Mutating an antibody Fv against a Yersiniaceae carrier domain-containing protein

The target was a carrier domain-containing protein from Yersiniaceae: MALLSLDALTEIIRHYFISSDKSLPEAFNVDTDLFSSGLLDSLNTVEFVIYLEETLNKEIHIGDFSISAIKNINSVYDSYILEQAEG

The starting Fv, numbered sequentially along each chain, was: VH: QVQLVQSGAEVKKPGSSVKVSCKASGYTFTVQITHWVRQAPGQGLEWIGYIITYPGFTEYNQNFKDKATITADESTNTAYMELSSLRSEDTAFYFCARVNATSEYWGQGTTVTVSS VL: DIQLTQSPSSLSASVGDRVTMSCKSSQSVSNSGRWLRLLAWYQQKPGKAPKLLIYWGSRLMSGVPSRFSGSGSGTDFTLTISSLQPEDIATYYCHQNYTGSTFGGGTKLEIK

Predicted structure:
């Protein structure tokens, strides 16, 4: 409700990595670092960003995104779902 | 434009079950998320739960875990909610809603009446 | 579980009036220790499905008139209609999706 929730986004991203034959860490959650956990690397990051654009129905410019914006699921949610969060 | 059409009104006896459908038309999203919400007569909105159609992940309001079962059929673009062991307090208007990051679409609602 | 308490339960006002209604959460609505407003407002007209008006505390959905605004933070949130119109007759629900999903009890708005 109220568009896409953080819980729903978490399950969507979990499924993405499982479908990509990745092994999830045992305590996979919204704070799991997607790079240090081995889920993302320099080779597959562009594919992940494209998946997010399709899933979120939002344009994400690859040249403009920050690694910190996709560091973990919280960062994805804050950067691309909440977009207008108060600073 | 996505449109959600729910199945028709149901009149049921206590102890029976009912299955309400919610079919989306127009556009198929890569990821499909369907919520169910009920509203008893003269009352407010209650969230029941949701399904992510593929791979079928569900989450429920704790009050509905033993009452509702949410399923989906990706091939027909239809979500379902089954209510079991119906009681008079399950008499309500039942809505489905489909959400993504930018949009929220609602079905027209389905009346379920439980009476002896 | 997060409970949302709306007040007043019903409200009557004249066309052109400024209308405010309140939603209080039983705990702060944020994720991962950061202040993120995950509160929304829904409008439900008689015999219709609910309609999302405001999400993320204050952002208007496309097509929602600018007379509607949302404000607040933490546990206290307000929906404001700056100049009430006849078509605004409805019940208004606040909603949170920080943990699970919860609706407030509603504020029924009538026009004198």
């Amino acid at each position: 409700m109220a568009l896409l929730s953080l819980d729903a986004l978490t399950e969507i991203i979990r499924h993405y990595f499982i479908s990509s034959d990745k092994s999830l860490p045992e305590a996979f959650n919204v704070d799991t670092d997607l790079f240090s956990s081995g889920l993302l690397d320099s080779l597959n990051t562009v594919e992940f960003v494209i998946y997010l654009e399709e899933t979120l129905n939002k344009e994400i410019h690859i040249g403009d995104f920050s690694i910190s914006a996709i560091k973990n699921i919280n960062s994805v949610y804050d950067s691309y779902i909440l977009e207008q969060a108060e600073g | 434009q996505v449109q959600l059409v729910q199945s028709g009104a149901e009149v049921k006896k206590p102890g029976s079950s009912v299955k309400v459908s919610c079919k989306a038309s127009g556009y198929t999203f890569t990821v499909q998320i369907t919520h169910w919400v009920r509203q008893a007569p003269g009352q407010g909105l209650e969230w029941i739960g949701y399904i992510i159609t593929y791979p079928g992940f569900t989450e429920y309001n704790q009050n509905f875990k033993d009452k509702a079962t949410i399923t989906a059929d990706e091939s027909t673009n239809t979500a379902y909610m089954e209510l079991s062991s119906l009681r008079s307090e399950d008499t309500a208007f039942y809505f489905c809603a489909r959400v993504n990051a930018t949009s929220e679409y609602w079905g027209q609602g389905t009346t379920v009446t439980v009476s002896s | 579980d997060i409970q949302l308490t709306q007040s007043p339960s019903s409200l009557s006002a004249s066309v052109g009036d400024r209308v405010t209604m309140s939603c209080k959460s039983s705990q702060s609505v944020s994720n991962s220790g950061r202040w993120l407003r995950l509160l929304a407002w829904y409008q439900q007209k008689p015999g219709k499905a609910p309609k999302l008006l405001i999400y993320w505390g204050s952002r208007l959905m496309s097509g929602v008139p600018s007379r509607f605004s949302g404000s607040g933070s933490g546990t206290d949130f307000t929906l404001t209609i700056s100049s009430l119109q006849p078509e605004d007759i409805a019940t208004y629900y606040c909603h949170q999706n920080y943990t699970g999903s919860t609706f407030g009890g509603g504020t029924k708005l009538e026009i004198k």

All structures and effects on binding described here were computed, and none was measured.

Round 1 tested VH I52E in CDR-H2, where the isoleucine lay against A8 in a target helix. The mutation was predicted to be strongly deleterious, and the starting design remained the parent. No reliable binding pose emerged. A carboxylate was probably a poor match for a small nonpolar patch flanked by the target's acidic D7 and E11.

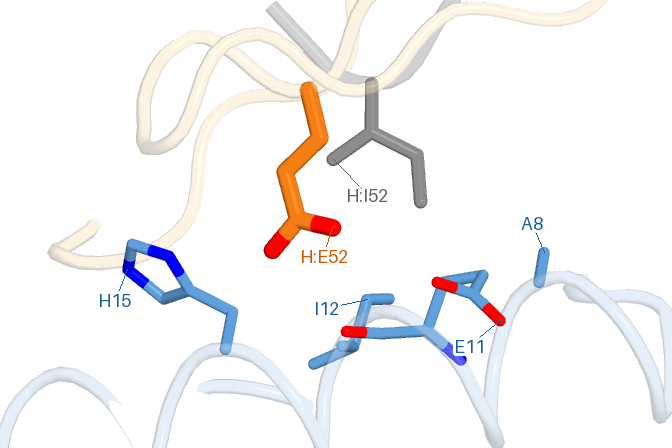
VH I52E beside target A8, E11, I12 and H15, with the old side chain gray, the new one orange and target residues blue. Each close-up shows one of several predicted models, with close polar atoms joined by dashes; the text follows the consensus of the predictions, so the two can differ.

Round 2 made VH P55L in the same loop, replacing a proline that touched target H15. The modelled interface improved, and this variant became the parent. Leucine kept H15 and also reached target I12, while VH Y54 gained a hydrogen bond to target Y51. The longer nonpolar side chain probably covered more of the helix face.

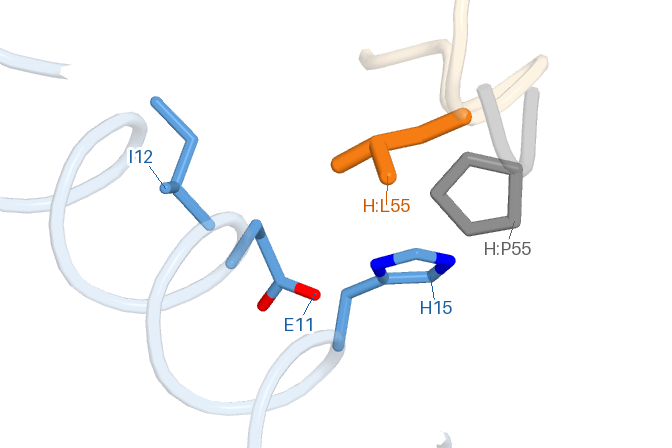
VH P55L with target E11, I12 and H15.

Round 3 combined VH A101E with VL R34K/G100S. VH A101 had packed against target L4, VL R34 had touched target N74 and formed a salt bridge with D78, and the VL G100 backbone had hydrogen-bonded to target D7. The set was expected to reduce affinity sharply and was dropped. VH E101 lay against target L56 and K58, and VL S100 kept the backbone bond, but VL K34 found no lasting partner. The lost salt bridge may have mattered, although this round could not apportion the effect.

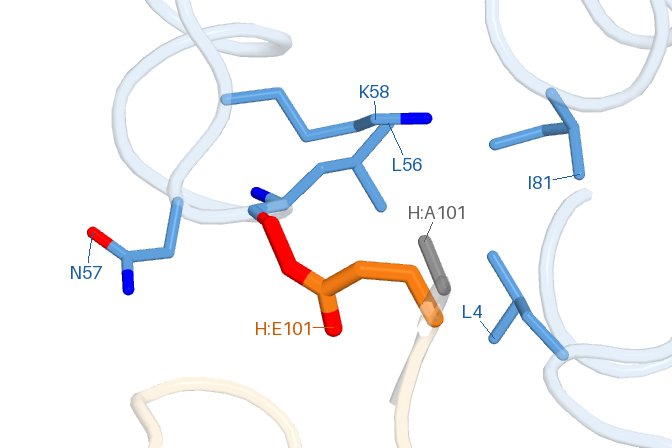
VH A101E with target L4, L56, N57, K58 and I81.

In round 4, VH V31N/I33Y altered CDR-H1, where the valine rested on target T55 and the isoleucine grazed L4, A8 and I12. The modelled interface deteriorated markedly, so the parent stood. VH N31 still met T55, but VH Y33 only brushed L4, and VL L52 lost target L3. Added polarity or added bulk could each have disturbed this largely nonpolar region.

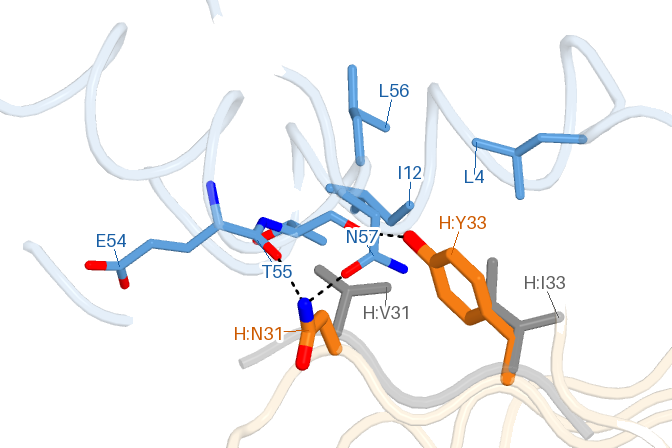
VH V31N/I33Y near target L4, I12, T55 and L56, with the old binder laid onto the new pose.

Round 5 introduced VL Y55Q at a CDR-L2 tyrosine that packed against target L3. It was predicted to be damaging and was not kept. Glutamine still touched L3, but hydrogen bonds to the target's N-terminal backbone were rearranged, and VH W106 lost target M1. The aromatic ring may have helped seat this segment better than a flexible amide could.

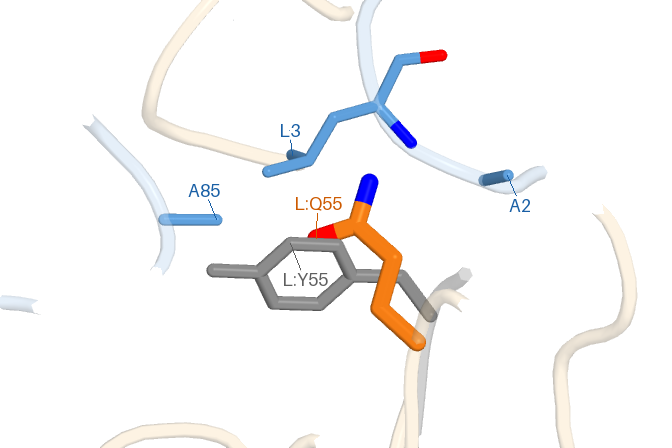
VL Y55Q with target A2, L3 and A85.

Round 6 approached target L3 from CDR-H3, where VH V99Y replaced another residue in contact with it. This was expected to hurt badly and was discarded. The complex could no longer be modelled with confidence, which suggested that the space beside the target's N-terminus was closely fitted to valine.

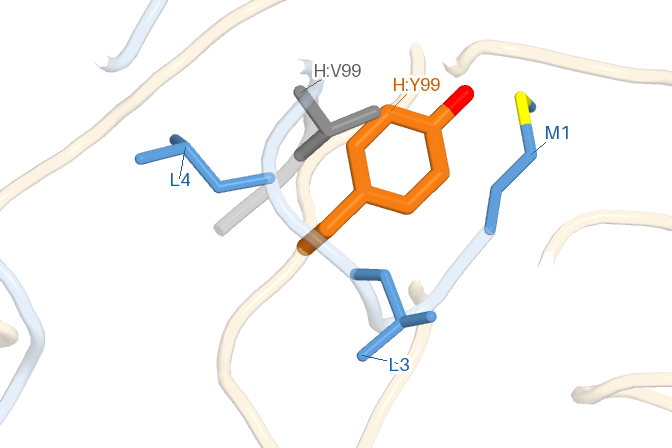
VH V99Y with target M1, L3 and L4.

Round 7 took VH A101E alone, again replacing the alanine beside target L4. It was predicted to be deleterious, though less so than the round 3 combination, and the parent was retained. Glutamate touched target L4, L56, K58 and I81 but made no salt bridge with the lysine. Placing a charge among nonpolar residues probably cost more than the extra contact returned. The comparison also implied that the VL mutations had added to the loss in round 3.

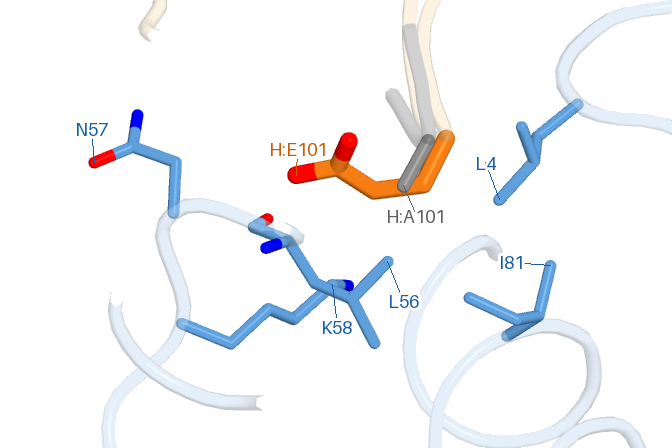
VH A101E with target L4, L56, N57, K58 and I81.

Round 8 joined VH H35I/I52R to VL H95F. Both histidines had packed around target M1, VH H35 also hydrogen-bonding to its backbone, while VH I52 had covered target A8. The trio was predicted to be highly damaging and was set aside. With no dependable pose, the cause remained open, but isoleucine could not supply the histidine's hydrogen bond, and arginine again put a charge at VH 52.

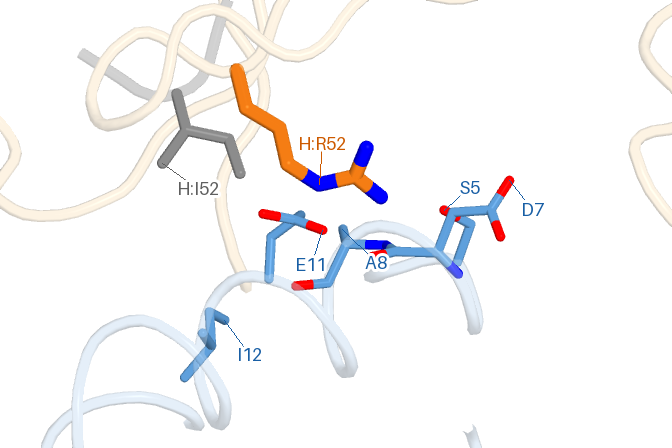
VH I52R with target S5, D7, A8, E11 and I12.

In round 9, VH I52L exchanged the isoleucine over target A8 for its isomer. The modelled interface deteriorated, and isoleucine stayed. Leucine packed against target E11 instead of A8, and VL N31 and S32 lost hydrogen bonds to the target. Nonpolar character alone was evidently insufficient, and the site seemed to prefer isoleucine's beta-branched shape.

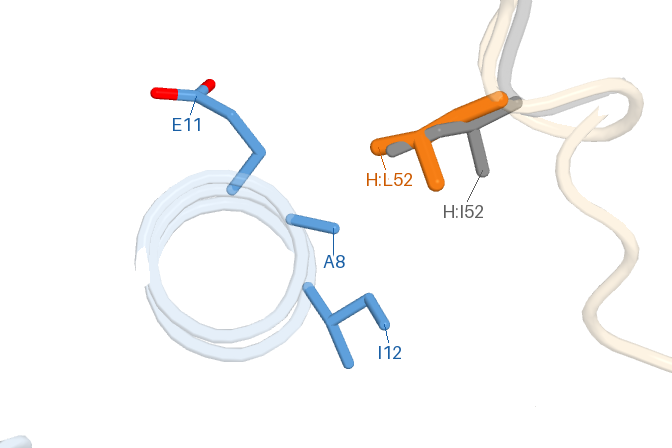
VH I52L with target A8, E11 and I12.

Round 10 tried VH T102Y at a CDR-H3 threonine that only skimmed target L3, K58 and Q84. The change was predicted to be neutral and was not adopted. Tyrosine reached target N57, while VL S32 lost its hydrogen bond to target D31. This position appeared to have room for a ring without gaining much from it.

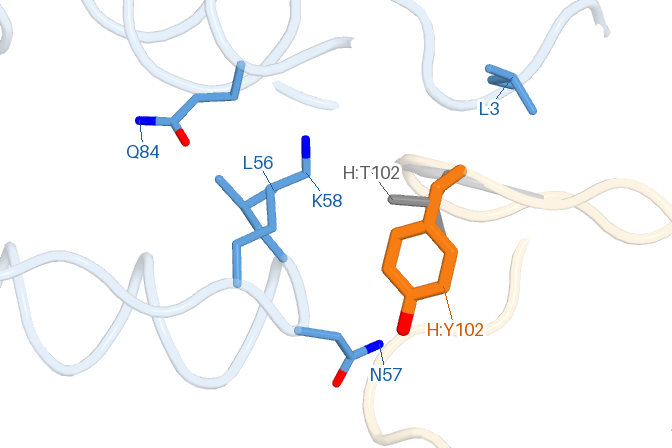
VH T102Y with target L3, L56, N57, K58 and Q84.

Round 11 brought together VH V99I and VL Y55F/N97M. The valine and tyrosine had flanked target L3, and the asparagine had touched target S5 and hydrogen-bonded to the M1 backbone. A large loss of affinity was predicted, leaving the parent in place. No credible pose was found. Methionine could not reproduce the amide's hydrogen bond and isoleucine may have crowded L3, but no mutation was tested separately.

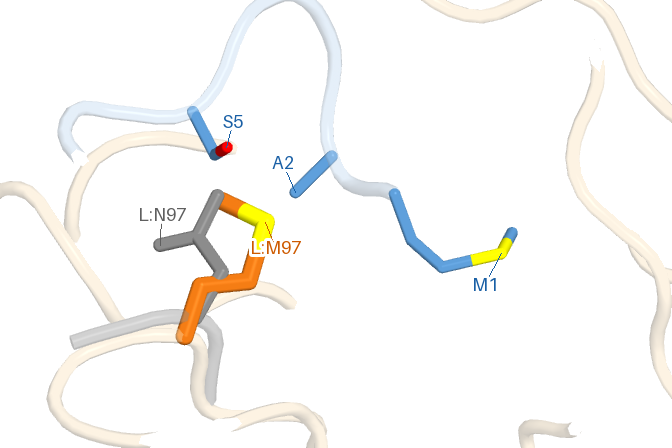
VL N97M near target M1, A2 and S5, with the variant laid onto the parent's pose.

Round 12 paired VH F57H/T102V, changing a phenylalanine against target E11 and the threonine near target L3, K58 and Q84. The pair was predicted to be tolerated, with no clear gain, and the parent was unchanged. Histidine preserved the E11 contact and valine settled against K58. Both positions seemed permissive, unless opposing effects had cancelled.

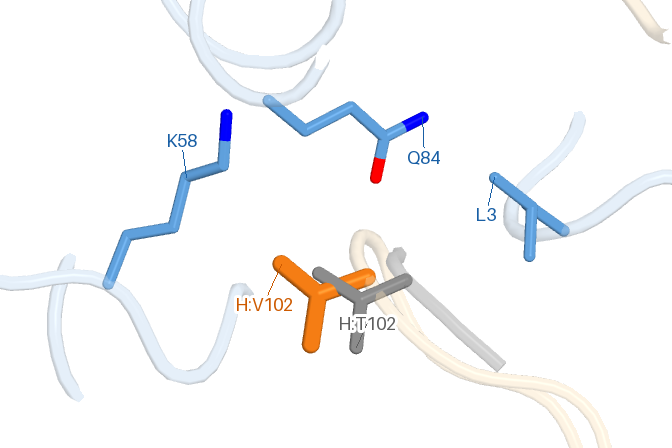
VH T102V with target L3, K58 and Q84.

Round 13 comprised VH I33G and VL S32Q/S101G. VH I33 had lightly touched target L4, A8 and I12, VL S32 had hydrogen-bonded to target D31 and N74, and VL S101 had grazed target M1. The combination was predicted to be severely deleterious and was abandoned. The model gave no trustworthy pose. Two new glycines may have loosened the loops, or the longer glutamine may have fitted poorly.

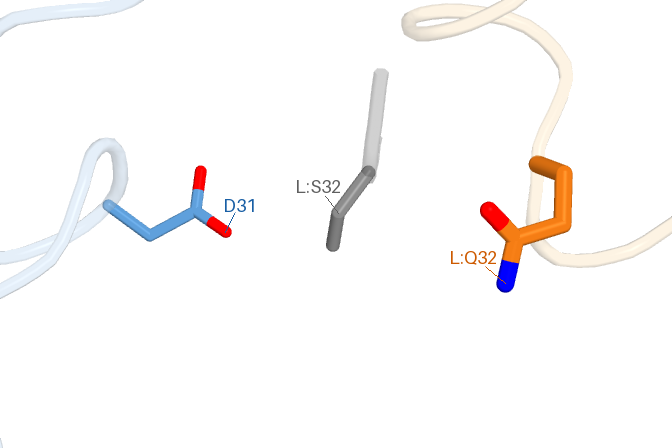
VL S32Q near target D31, with the variant laid onto the parent's pose.

In round 14, VH E104Y accompanied VL R34N. The glutamate had hydrogen-bonded to the backbone of target A2 and L3, and the arginine had touched target N74 and paired with D78. The modelled interface deteriorated greatly, and neither mutation was retained. VH Y104 made only glancing contact with target M1 and L3, VL N34 had no steady partner, and VH H35 lost its bond to M1. Two polar anchors had gone at once, and either could have accounted for much of the loss.

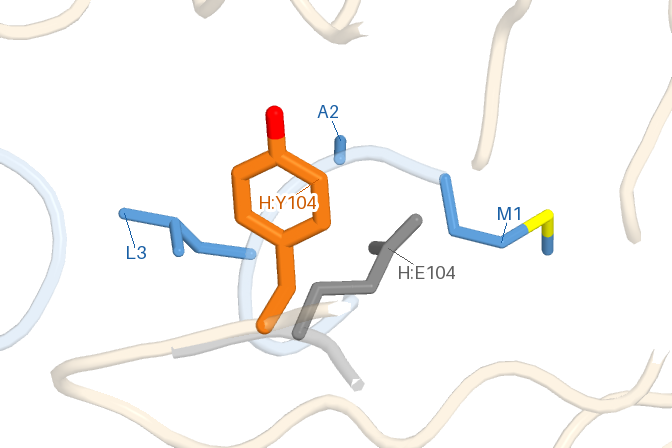
VH E104Y with target M1, A2 and L3.

Round 15 coupled VH A101Y, at the alanine touching target L4, with VL W56I, at a tryptophan lying on target Y77, I81 and L82. Together they were expected to hurt, and the parent was kept. VH Y101 left L4, spread across target L56, N57, K58, I81 and Q84, and hydrogen-bonded to the N57 backbone. VL I56 only skimmed target L82 and A85. The loss of tryptophan's broad face may have outweighed the new contacts, or tyrosine may itself have been too large.

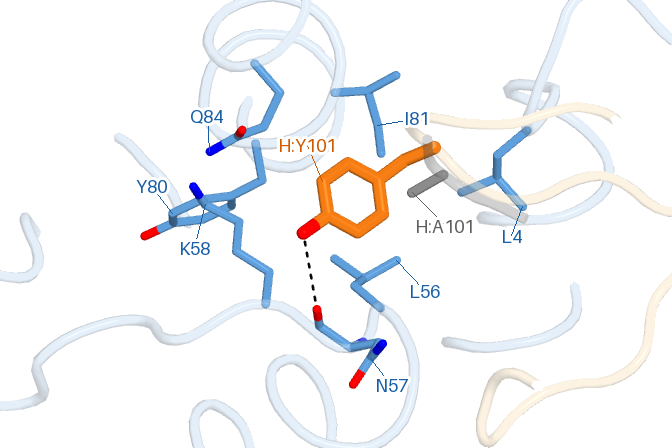
VH A101Y with target L4, L56, N57, K58, Y80, I81 and Q84.

Round 16 made VL L38N/L39I at framework positions, of which the first grazed target Y77 and the second had no steady contact. The pair was predicted to be beneficial and gave the new parent. Neither new residue engaged the target steadily. Instead, neighbouring VL R37 gained a hydrogen bond to target N74, packing against Y77 and a salt bridge with D78, while VL N31 and S32 lost hydrogen bonds. The effect was probably indirect, through a shift that presented this arginine to the helix.

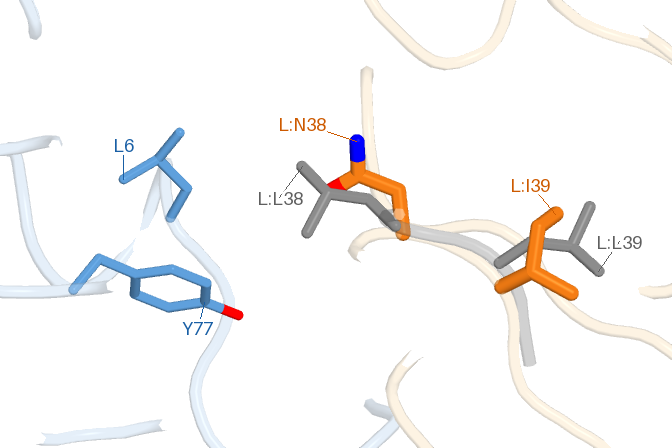
VL L38N/L39I with target L6 and Y77.

Round 17 tested VH T30P/A101V/T102Y. In the parent, these residues brushed target E54, packed against I81 and touched Q84, respectively. The set was expected to enhance affinity and was carried forward. VH P30 met target N57, VH V101 packed among target L4, L56 and I81, and VH Y102 hydrogen-bonded to the N57 backbone. Valine plausibly suited the nonpolar patch that had disfavored glutamate. T102Y alone had been neutral in an earlier parent, but no single mutation could be credited here.

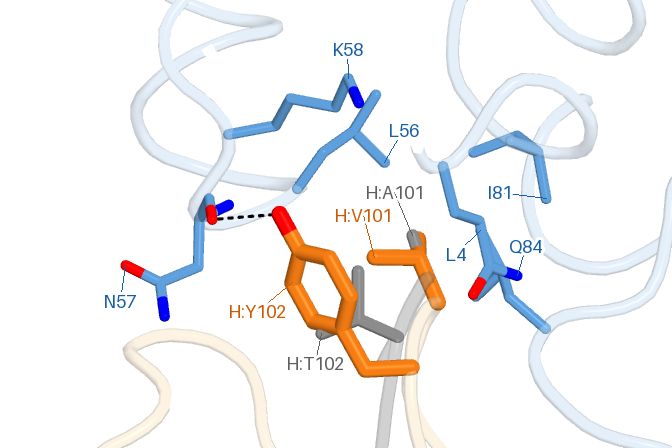
VH A101V/T102Y with target L4, L56, N57, K58, I81 and Q84.

The best design carried VH T30P/P55L/A101V/T102Y and VL L38N/L39I. Its interface was modelled with confidence and was predicted to be far better than that of the starting Fv.

Its sequence was: VH: QVQLVQSGAEVKKPGSSVKVSCKASGYTFPVQITHWVRQAPGQGLEWIGYIITYLGFTEYNQNFKDKATITADESTNTAYMELSSLRSEDTAFYFCARVNVYSEYWGQGTTVTVSS VL: DIQLTQSPSSLSASVGDRVTMSCKSSQSVSNSGRWLRNIAWYQQKPGKAPKLLIYWGSRLMSGVPSRFSGSGSGTDFTLTISSLQPEDIATYYCHQNYTGSTFGGGTKLEIK

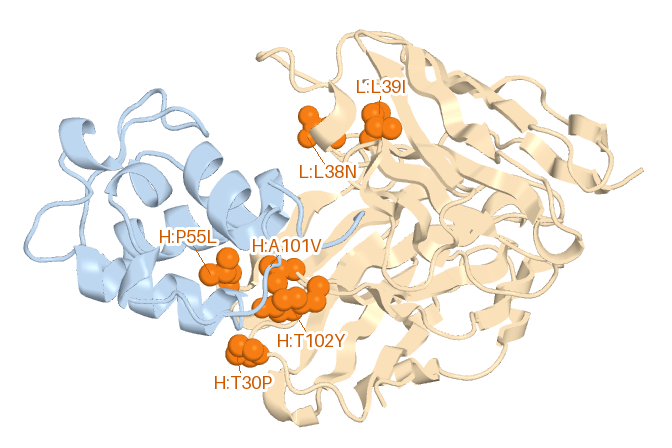
The final complex, with the target pale blue, the binder pale orange and side chains that differ from the start as orange spheres.

Above all, the predictions favor a close fit around the target's N-terminus. Target M1 sat between the variable domains, enclosed by VH H35, V37, W47 and W106 and VL H95 and F103. Target L3 was held by a small aliphatic residue at VH 99 and an aromatic ring at VL 55, assisted by VL L52 and M61. The backbone of this segment found hydrogen-bonding partners in VH H35, N100 and E104 and VL Y42 and N97.

Around that core, the predictions favor nonpolar side chains of matching shape: isoleucine at VH 52 over target A8, leucine at VH 55 against target I12 and H15, and probably valine at VH 101 among target L4, L56 and I81. They also support arginines at VL 34 and 37 facing target D78 and tryptophan at VL 56 on target L82, although this evidence came from combined mutations. VH 57 and 102 appear to allow more variety. The changes to avoid, on these predictions, are acidic residues at VH 52 or 101, extra bulk at VH 99, and loss of the ring at VL 55 or of the polar groups holding the target's N-terminal backbone.